User: What chemical problem does this site on FliS, a flagellar secretion chaperone from Bacillales, pose for an antibody Fv?

Target: MAINNPYRTYQKQAVTTAKPEELTFMLYQGMVKFIRLSKMSLQNKNIEEAHSYNLRVQDILSELMVTLKQGNTIADHLLPIYDYMKYRLIEANLHKKLDLLEEVEGYAVELSETWSAAMKVNKTNN

Starting design: VH: EVQLVESGGGLVQPGGSLRLSCAASGYKFSFRFMHWVRQAPGKGLEWIGGIPMGPHHTIFSPKFKGRFTISADTSKNTAYLQMNSLRAEDTAVYYCARSEGLFRMLYWGQGTLVTVSS VL: DIQMTQSPSSLSASVGDRVTITCRASSSIFVFGLHWYQQKPGKAPKLLIYSDDKLASGVPSRFSGSRSGTDFTLTISSLQPEDFATYYCQQFTLARTFGQGTKVEIK

This is the structural model for those sequences.
Amino acid sequence: MAINNPYRTYQKQAVTTAKPEELTFMLYQGMVKFIRLSKMSLQNKNIEEAHSYNLRVQDILSELMVTLKQGNTIADHLLPIYDYMKYRLIEANLHKKLDLLEEVEGYAVELSETWSAAMKVNKTNN
Amino acid sequence: EVQLVESGGGLVQPGGSLRLSCAASGYKFSFRFMHWVRQAPGKGLEWIGGIPMGPHHTIFSPKFKGRFTISADTSKNTAYLQMNSLRAEDTAVYYCARSEGLFRMLYWGQGTLVTVSS
Amino acid sequence: DIQMTQSPSSLSASVGDRVTITCRASSSIFVFGLHWYQQKPGKAPKLLIYSDDKLASGVPSRFSGSRSGTDFTLTISSLQPEDFATYYCQQFTLARTFGQGTKVEIK
């Protein structure tokens, strides 16, 4: 079982160079990556591997939710979405359902693209 | 073809209650957030809240928390809006909308009129 | 907290005109992005532009969207008779706040 929290590891590695919104973007990209790996593993009938990648995405979501509770106002609006994504990933592991992974992949991609676009505009405006 | 049908609108006295239904049909299984939006006569659109189609948290605009409750029955692809302690200012056409993905409200019903008359 | 202010509230224009509608977020809060909807009398809203500048399926290319910071713009390059409607912006965090609307009328 993965024992490192990707969010915490990511924060440590980025402490000198990344702003909080850039850390969030990198976590969204990590979710997309691990969901896609989970899908590939499931398609290849590597069930334990698929579950392991799925659990990594759940860990990212749990850390995003913990960070939200610590007072980021706009991020607090994301809590129900992260909670739902985690619920669907749990269902995907229980039922070995590729279509549930595809659903959550769609959410993660949408979050990643939306966040990236917003960061680009904020840099342009100072 | 995704179709959304609202029902349950009508005339109700102030202080009364009403439950609206939004039945969805004709879609491929994927992104399943349902939203309620209302529009008072001659006024703009006002988002009430939304729910994923499953046993989960409801997302509300702060204005409506407490008096209104959103729920869903996933076996029927139906979302509900329970409205309590209705006031004259709650008179509006109530739309349900289904998002494509998390954020865009792509599919809309035709609306159901709620009239709160004193 | 986040208010979206559309301008103008209404406008009169002729077929063939270039029409520009703006939407501004009232707060320094980070705005993910914005959708544009069209609504004709007695009809449900219809999605035109999503995520600032992406055209929804089936929407004519005369519609375009753009963003500069917290200022968002919907442009109709050559107004057609079917474009006379009310247009709403909607910012999308969780609140999904709509602007108050811009009515486009025949001059």
């Amino acid at each position: 079982m993965a024992i490192n929290n990707p969010y915490r590891t990511y924060q440590k590695q980025a402490v000198t160079t990344a702003k909080p919104e850039e850390l969030t973007f990198m976590l969204y990209q990590g979710m997309v990556k691990f969901i896609r790996l989970s899908k590939m593993s499931l398609q290849n009938k590597n069930i334990e591997e698929a579950h392991s990648y799925n659990l990594r995405v759940q860990d990212i979501l749990s850390e995003l939710m913990v960070t939200l509770k610590q007072g980021n106002t706009i991020a607090d609006h994301l809590l129900p979405i992260y909670d739902y994504m985690k619920y669907r990933l749990i269902e995907a592991n229980l039922h070995k359902k590729l279509d549930l992974l595809e659903e959550v992949e769609g959410y993660a991609v949408e979050l990643s693209e939306t966040w990236s676009a917003a960061m680009k505009v904020n840099k342009t405006n100072n | 073809e995704v179709q959304l049908v609202e029902s349950g609108g009508g005339l109700v006295q102030p202080g009364g209650s009403l439950r609206l239904s939004c039945a969805a049909s004709g879609y491929k299984f994927s992104f399943r957030f349902m939203h309620w939006v209302r529009q008072a006569p001659g006024k703009g659109l006002e988002w009430i809240g939304g729910i994923p189609m499953g046993p989960h948290h409801t997302i509300f605009s702060p204005k409506f928390k407490g008096r209104f409750t959103i729920s869903a029955d996933t076996s029927k692809n139906t979302a509900y809006l329970q409205m309590n302690s209705l006031r004259a200012e709650d008179t509006a056409v109530y739309y349900c909308a289904r998002s494509e993905g998390l954020f865009r409200m792509l599919y809309w019903g035709q609306g159901t009129l709620v009239t709160v008359s004193s | 907290d986040i208010q979206m202010t559309q301008s103008p509230s209404s406008l009169s224009a002729s077929v063939g005109d270039r029409v520009t509608i703006t939407c501004r977020a009232s707060s320094s809060i980070f705005v993910f992005g914005l959708h544009w909807y069209q609504q004709k009398p007695g009809k449900a809203p219809k999605l035109l532009i999503y995520s600032d500048d992406k055209l929804a399926s089936g929407v004519p290319s005369r519609f375009s969207g753009s963003r500069s910071g917290t200022d968002f713009t919907l442009t109709i390059s050559s107004l057609q008779p079917e474009d006379f409607a009310t247009y709403y912006c909607q910012q999308f965090t969780l609140a999904r706040t709509f602007g108050q609307g811009t009515k486009v009328e025949i001059k």

Expert: The site is mostly helical and mixes greasy and aromatic side chains with charged ones, so a binder must cover the former without stranding the latter. All structures and outcomes here are computed, not measured. Numbering runs sequentially along each chain; binder residues are marked heavy or light, and unmarked residues are the target's.

User: The first step is heavy L102Y + light F32Y + light L94Q. Heavy Leu102 contacts Ile81, Tyr107, Glu110 and Leu111; light Phe32, Leu78, Thr114 and Trp115; light Leu94, His77, Leu78 and Ile81. What would happen to predicted binding?

Expert: It would probably weaken greatly. No reliable pose emerges; adding polar groups against largely greasy surfaces may be costly.

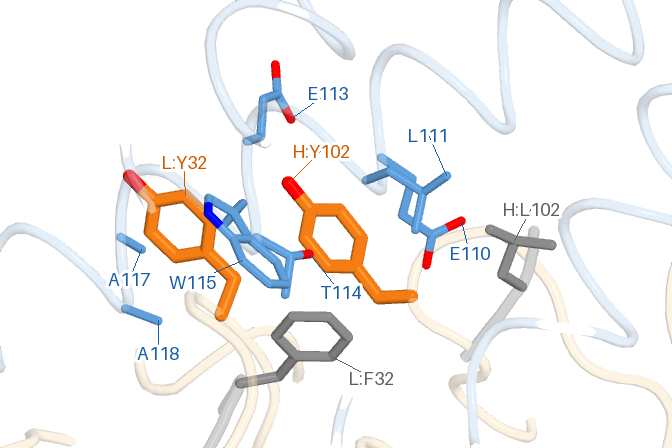
Heavy L102Y and light F32Y overlaid on the earlier pose near Glu110, Leu111 and Trp115, with old side chains gray, new ones orange and target residues blue. The close-ups each come from a single predicted structure, whose polar contacts are dashed; the text follows the consensus of the predictions, so the two can differ.

User: Heavy Phe29 grazes Arg88 and Asp99, while heavy Phe103 lies against Glu110 and bonds to it through its backbone. Is heavy F29Y + F103Q predicted to bind less well?

Expert: Yes, predicted binding is weaker. The pose is uncertain, though losing the ring at heavy 103 may matter.

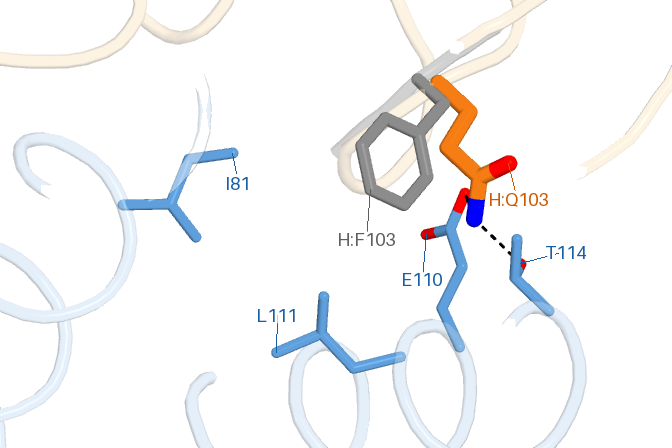
Heavy F103Q near Ile81, Glu110 and Leu111.

User: Would heavy F31Y + F33N disrupt modelled binding? Those phenylalanines rest on Tyr107 and Tyr84, respectively.

Expert: Yes, disruption is expected. Without a dependable pose, I can only infer that asparagine covers Tyr84 poorly.

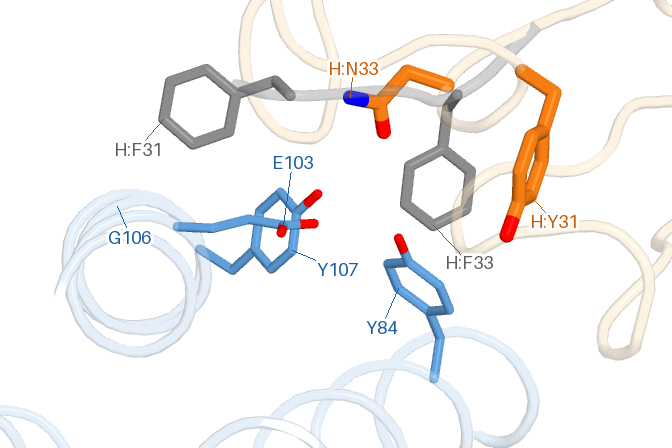
Heavy F31Y and F33N overlaid on the earlier pose near Tyr84 and Tyr107.

User: Suppose heavy F31H + G101L + L102T. Heavy Gly101 skims Tyr107 and Glu110, and the other two contact the target as before.

Expert: Predicted binding would weaken. No pose is trustworthy, but threonine may be too short to replace leucine against Ile81 and Leu111.

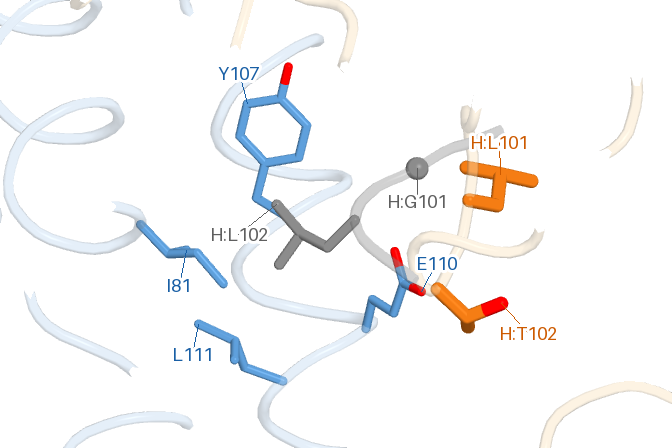
Heavy L102T and G101L overlaid on the earlier pose near Ile81, Tyr107 and Leu111.

User: Heavy His56 leans on Tyr87, and heavy Glu100 has no lasting contact. Is heavy H56I + E100W expected to bind less well?

Expert: Yes, according to the prediction. The pose is too uncertain to say why.

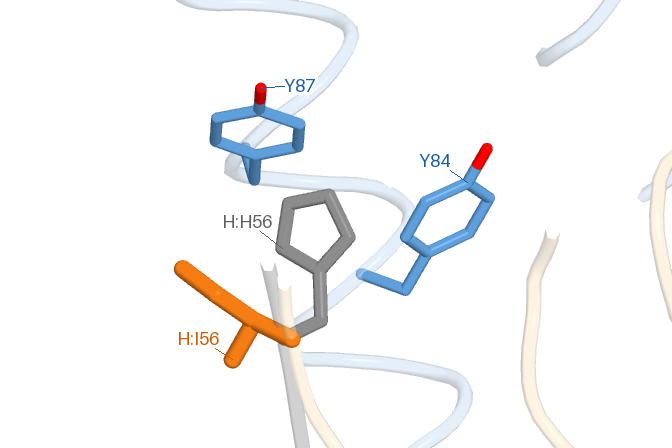
Heavy H56I near Tyr84 and Tyr87.

User: Would heavy H57R + light F32S disrupt computed binding? Heavy His57 touches Pro80 and hydrogen-bonds to Asp83; light Phe32 covers Leu78, Thr114 and Trp115.

Expert: No, predicted binding improves, making this the current lead. Heavy Arg57 meets Asp83, plausibly a good charge match. Light Ser32 hardly reaches the target, but light Phe30 gains Glu21 and Met119.

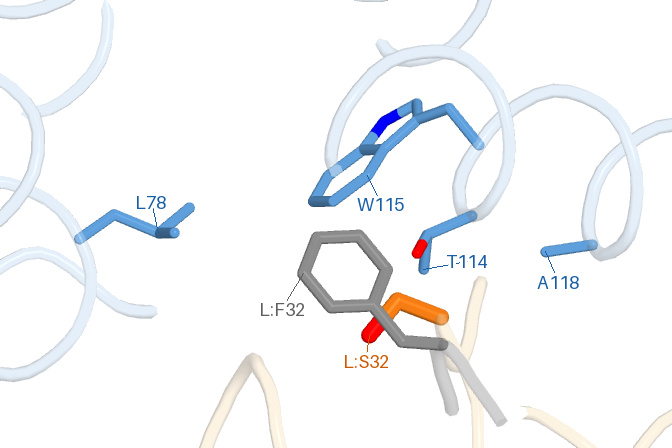
Light F32S near Leu78, Thr114 and Trp115.

User: Suppose heavy G101Y + light S32L. The glycine only brushes Tyr107 and Glu110, the serine Thr114 and Ala118.

Expert: Binding is expected to fall sharply. With no reliable pose, neither edit can be blamed individually.

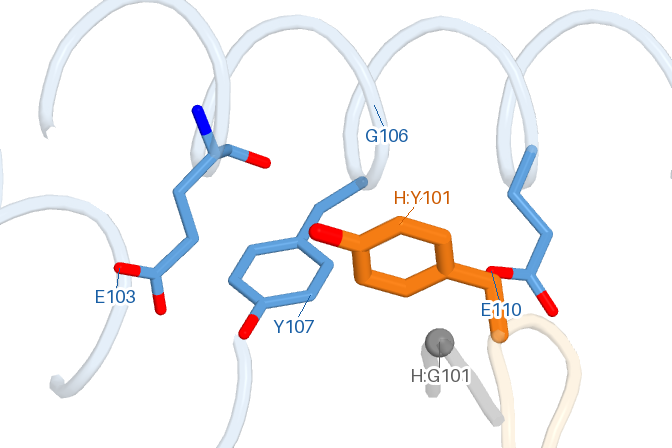
Heavy G101Y overlaid on the earlier pose near Gly106, Tyr107 and Glu110.

User: Light Phe30 spans Glu21, Trp115, Ala118 and Met119, and light Phe92 touches Thr114. Is light F30I + F92W predicted to bind less well than the current lead?

Expert: Yes, modelled binding drops. Light Trp92 adds Leu111, but light Ile30 keeps only Trp115, and heavy Phe103 loses Glu110 and Leu111. Isoleucine probably lacks the ring's reach.

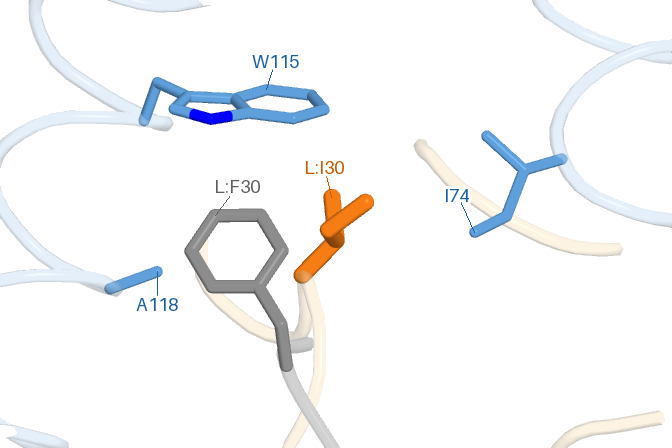
Light F30I near Ile74, Trp115 and Ala118, with the old binder overlaid on the new pose.

User: Would heavy S30T + light S32L + light L94S disrupt modelled binding? Heavy Ser30 has no stable contact, light Ser32 just brushes the target, and light Leu94 touches Ile74 and bonds to His77 through its backbone.

Expert: No, binding is predicted to strengthen, and this becomes the current lead. The pose shifts: heavy Thr30 meets Glu103 and makes a backbone hydrogen bond to Tyr84, light Leu32 covers Thr114 and Trp115, and light Ser94 makes only glancing contact. S32L has now both lost and won, so its companions evidently matter.

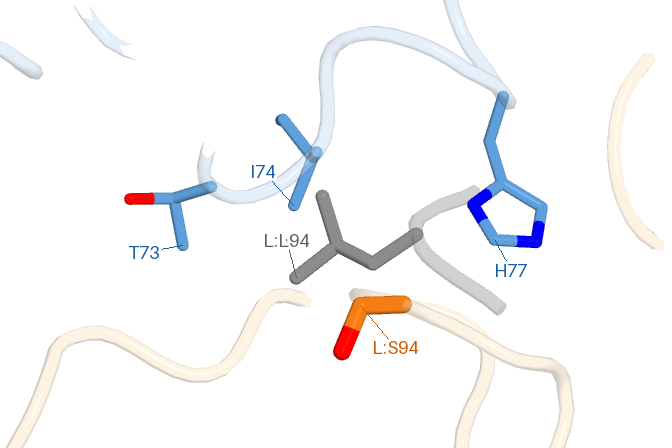
Light L94S near Thr73, Ile74 and His77.

User: Suppose heavy F103Y + light R96I. Heavy Phe103 now sits among Leu78, Ile81, Leu111 and Thr114; light Arg96 grazes His77.

Expert: Computed binding improves, so both edits join the current lead. In a shifted pose, heavy Tyr103 keeps Ile81 and hydrogen-bonds to the His77 backbone, light Ile96 rests on His77, and heavy Arg32 gains a salt bridge to Glu103. Tyrosine seems useful for adding a polar anchor while keeping the ring.

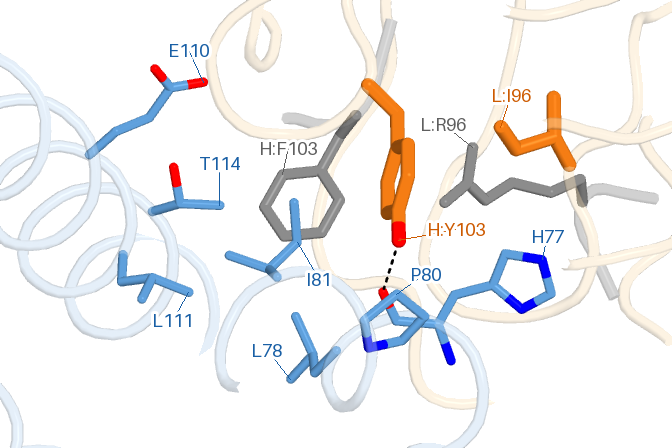
Heavy F103Y and light R96I near His77, Leu78 and Ile81.

User: Is heavy F31R + P55N + G101Y expected to bind less well? Heavy Phe31 touches Arg88 and bonds through its backbone to Tyr84, heavy Pro55 contacts Tyr87, and heavy Gly101 skims Ile81, Tyr107 and Glu110.

Expert: No, it is predicted to bind better and becomes the current lead. Heavy Arg31 hydrogen-bonds to Tyr87, despite the like charge of nearby Arg88, and heavy Asn55 to Asp83. Heavy Tyr101 lies along Gly106, Tyr107 and Glu110, with a backbone bond to Tyr107. The pose shifts or new companion edits may explain why G101Y fares differently here.

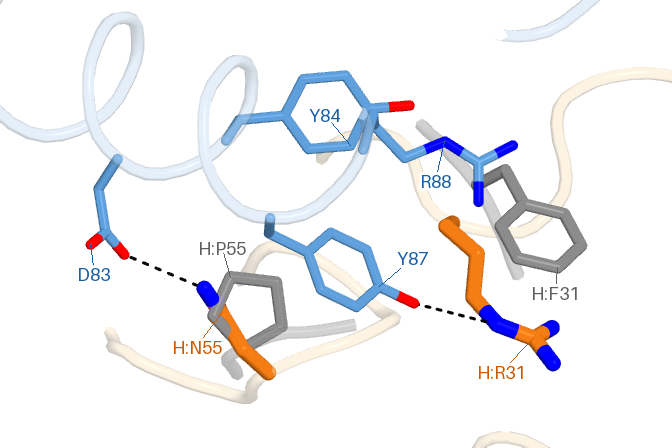
Heavy F31R and P55N near Asp83, Tyr87 and Arg88.

User: Would heavy Y101M + light V31Y disrupt computed binding? They replace that tyrosine and a valine that brushes Ala118.

Expert: Yes, severely, in the prediction. Heavy Met101 touches Ile81, Tyr107 and Glu110 without the backbone bond, and light Tyr31 adds little. Heavy Arg32 loses packing on Tyr84 and Glu103, suggesting the ring supports its neighbours.

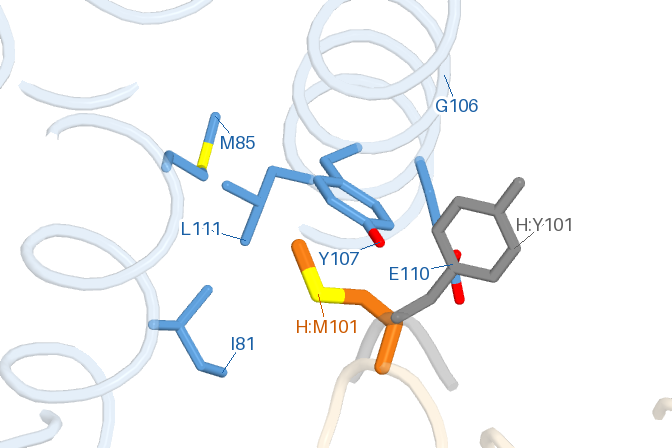
Heavy Y101M near Ile81, Tyr107 and Glu110.

User: Suppose heavy P52F + light D52I + light T93S. The first two positions lack steady contacts; light Thr93 touches Ala75 and pairs backbones with Asp76.

Expert: Predicted binding would weaken greatly. Heavy Phe52 reaches Pro80, Ile81 and Tyr84, but the pose moves, heavy Arg32 loses packing, and both new light residues barely reach the target. The added bulk may displace the binder.

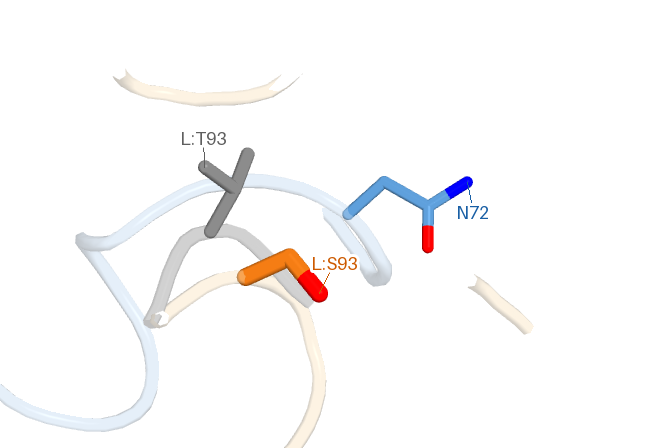
Light T93S near Asn72, with the old binder overlaid on the new pose.

User: Is heavy G54A + light T93S + light A95D predicted to bind less well? Heavy Gly54 grazes Tyr87, light Thr93 holds Ala75 and Asp76, and light Ala95 bonds through its backbone to His77.

Expert: No, about as well in the model, so the current lead stays. Heavy Ala54 settles against Tyr84 and Tyr87, perhaps offsetting the hydrogen bonds lost to Asp76, His77 and Tyr107.

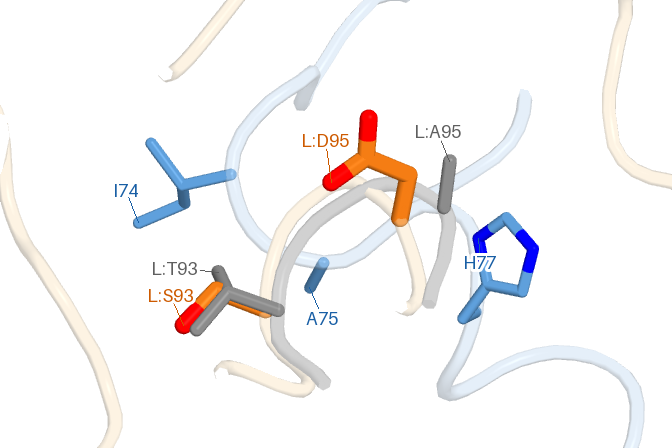
Light T93S and A95D near Ile74, Ala75 and His77.

User: Would light G33S + T93S disrupt modelled binding? Light Gly33 has no regular contact, and light Thr93 is as before.

Expert: Yes, weaker binding is expected. Light Ser33 gains nothing, and light Ser93 merely brushes Ile74. All three T93S variants lose the Asp76 bond, so threonine's methyl may help seat this loop.

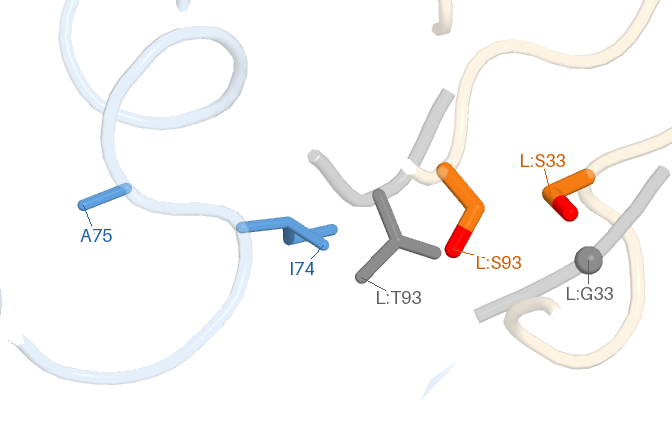
Light T93S and G33S near Ile74 and Ala75.

User: Suppose heavy R32D + G54R + L102R. Heavy Arg32 engages Tyr84, Glu103 and Tyr107, heavy Gly54 grazes Tyr87, and heavy Leu102 contacts Ile81, Leu111 and Thr114.

Expert: Binding is expected to drop steeply. The pose shifts, and heavy Arg54 and heavy Arg102 form salt bridges to Asp83 and Glu110. But heavy Asp32 loses contact, perhaps repelled by Glu103, heavy Arg57 loses Asp83, and leucine's greasy contacts vanish.

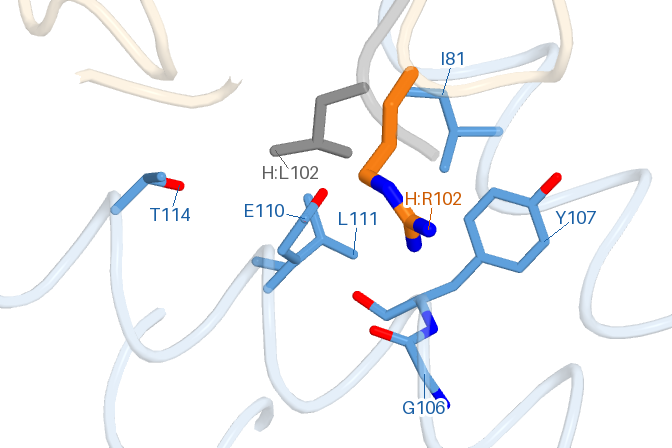
Heavy L102R near Tyr107, Glu110 and Leu111.

User: Which design is best overall?

Expert: The current lead, predicted to bind far better than the start, with a confidently modelled interface. It carries heavy S30T + F31R + P55N + H57R + G101Y + F103Y and light F32L + L94S + R96I.

Final design: VH: EVQLVESGGGLVQPGGSLRLSCAASGYKFTRRFMHWVRQAPGKGLEWIGGIPMGNHRTIFSPKFKGRFTISADTSKNTAYLQMNSLRAEDTAVYYCARSEYLYRMLYWGQGTLVTVSS VL: DIQMTQSPSSLSASVGDRVTITCRASSSIFVLGLHWYQQKPGKAPKLLIYSDDKLASGVPSRFSGSRSGTDFTLTISSLQPEDFATYYCQQFTSAITFGQGTKVEIK

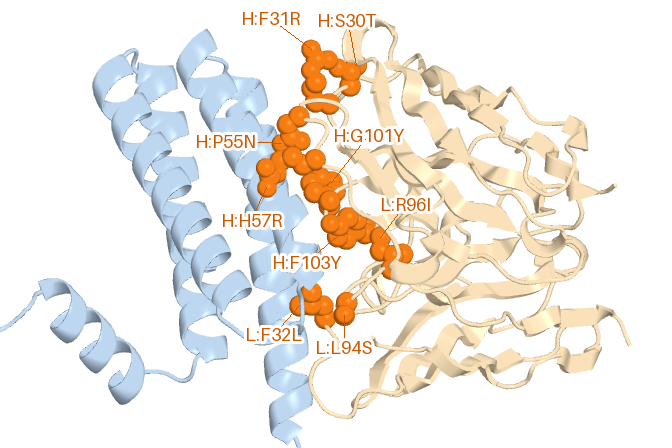
The whole final complex, target pale blue and binder pale orange, with side chains that differ from the start as orange spheres.

User: What does this target want from a binder?

Expert: Edits always came in groups, so individual preferences are inferences. The predictions favor nonpolar cover in the middle: leucine at heavy 102 against Ile81 and Leu111, phenylalanine at heavy 33 against Pro80 and Tyr84, and light Phe30 and light Leu32 around Trp115. Tyrosines at heavy 101 and 103 combine packing with hydrogen bonds.

Around that, they favor arginines at heavy 32, 57 and 104, facing Glu103, Asp83 and Glu110, and hydrogen bonding from heavy 31 and 55. Light Thr93 and light Ala95 hold Asp76 and His77 through their backbones.

The predictions argue against polar or charged replacements at heavy 102, an acid at heavy 32, bulk at heavy 52, and removing the rings at heavy 33, 101 or 103 or light 30.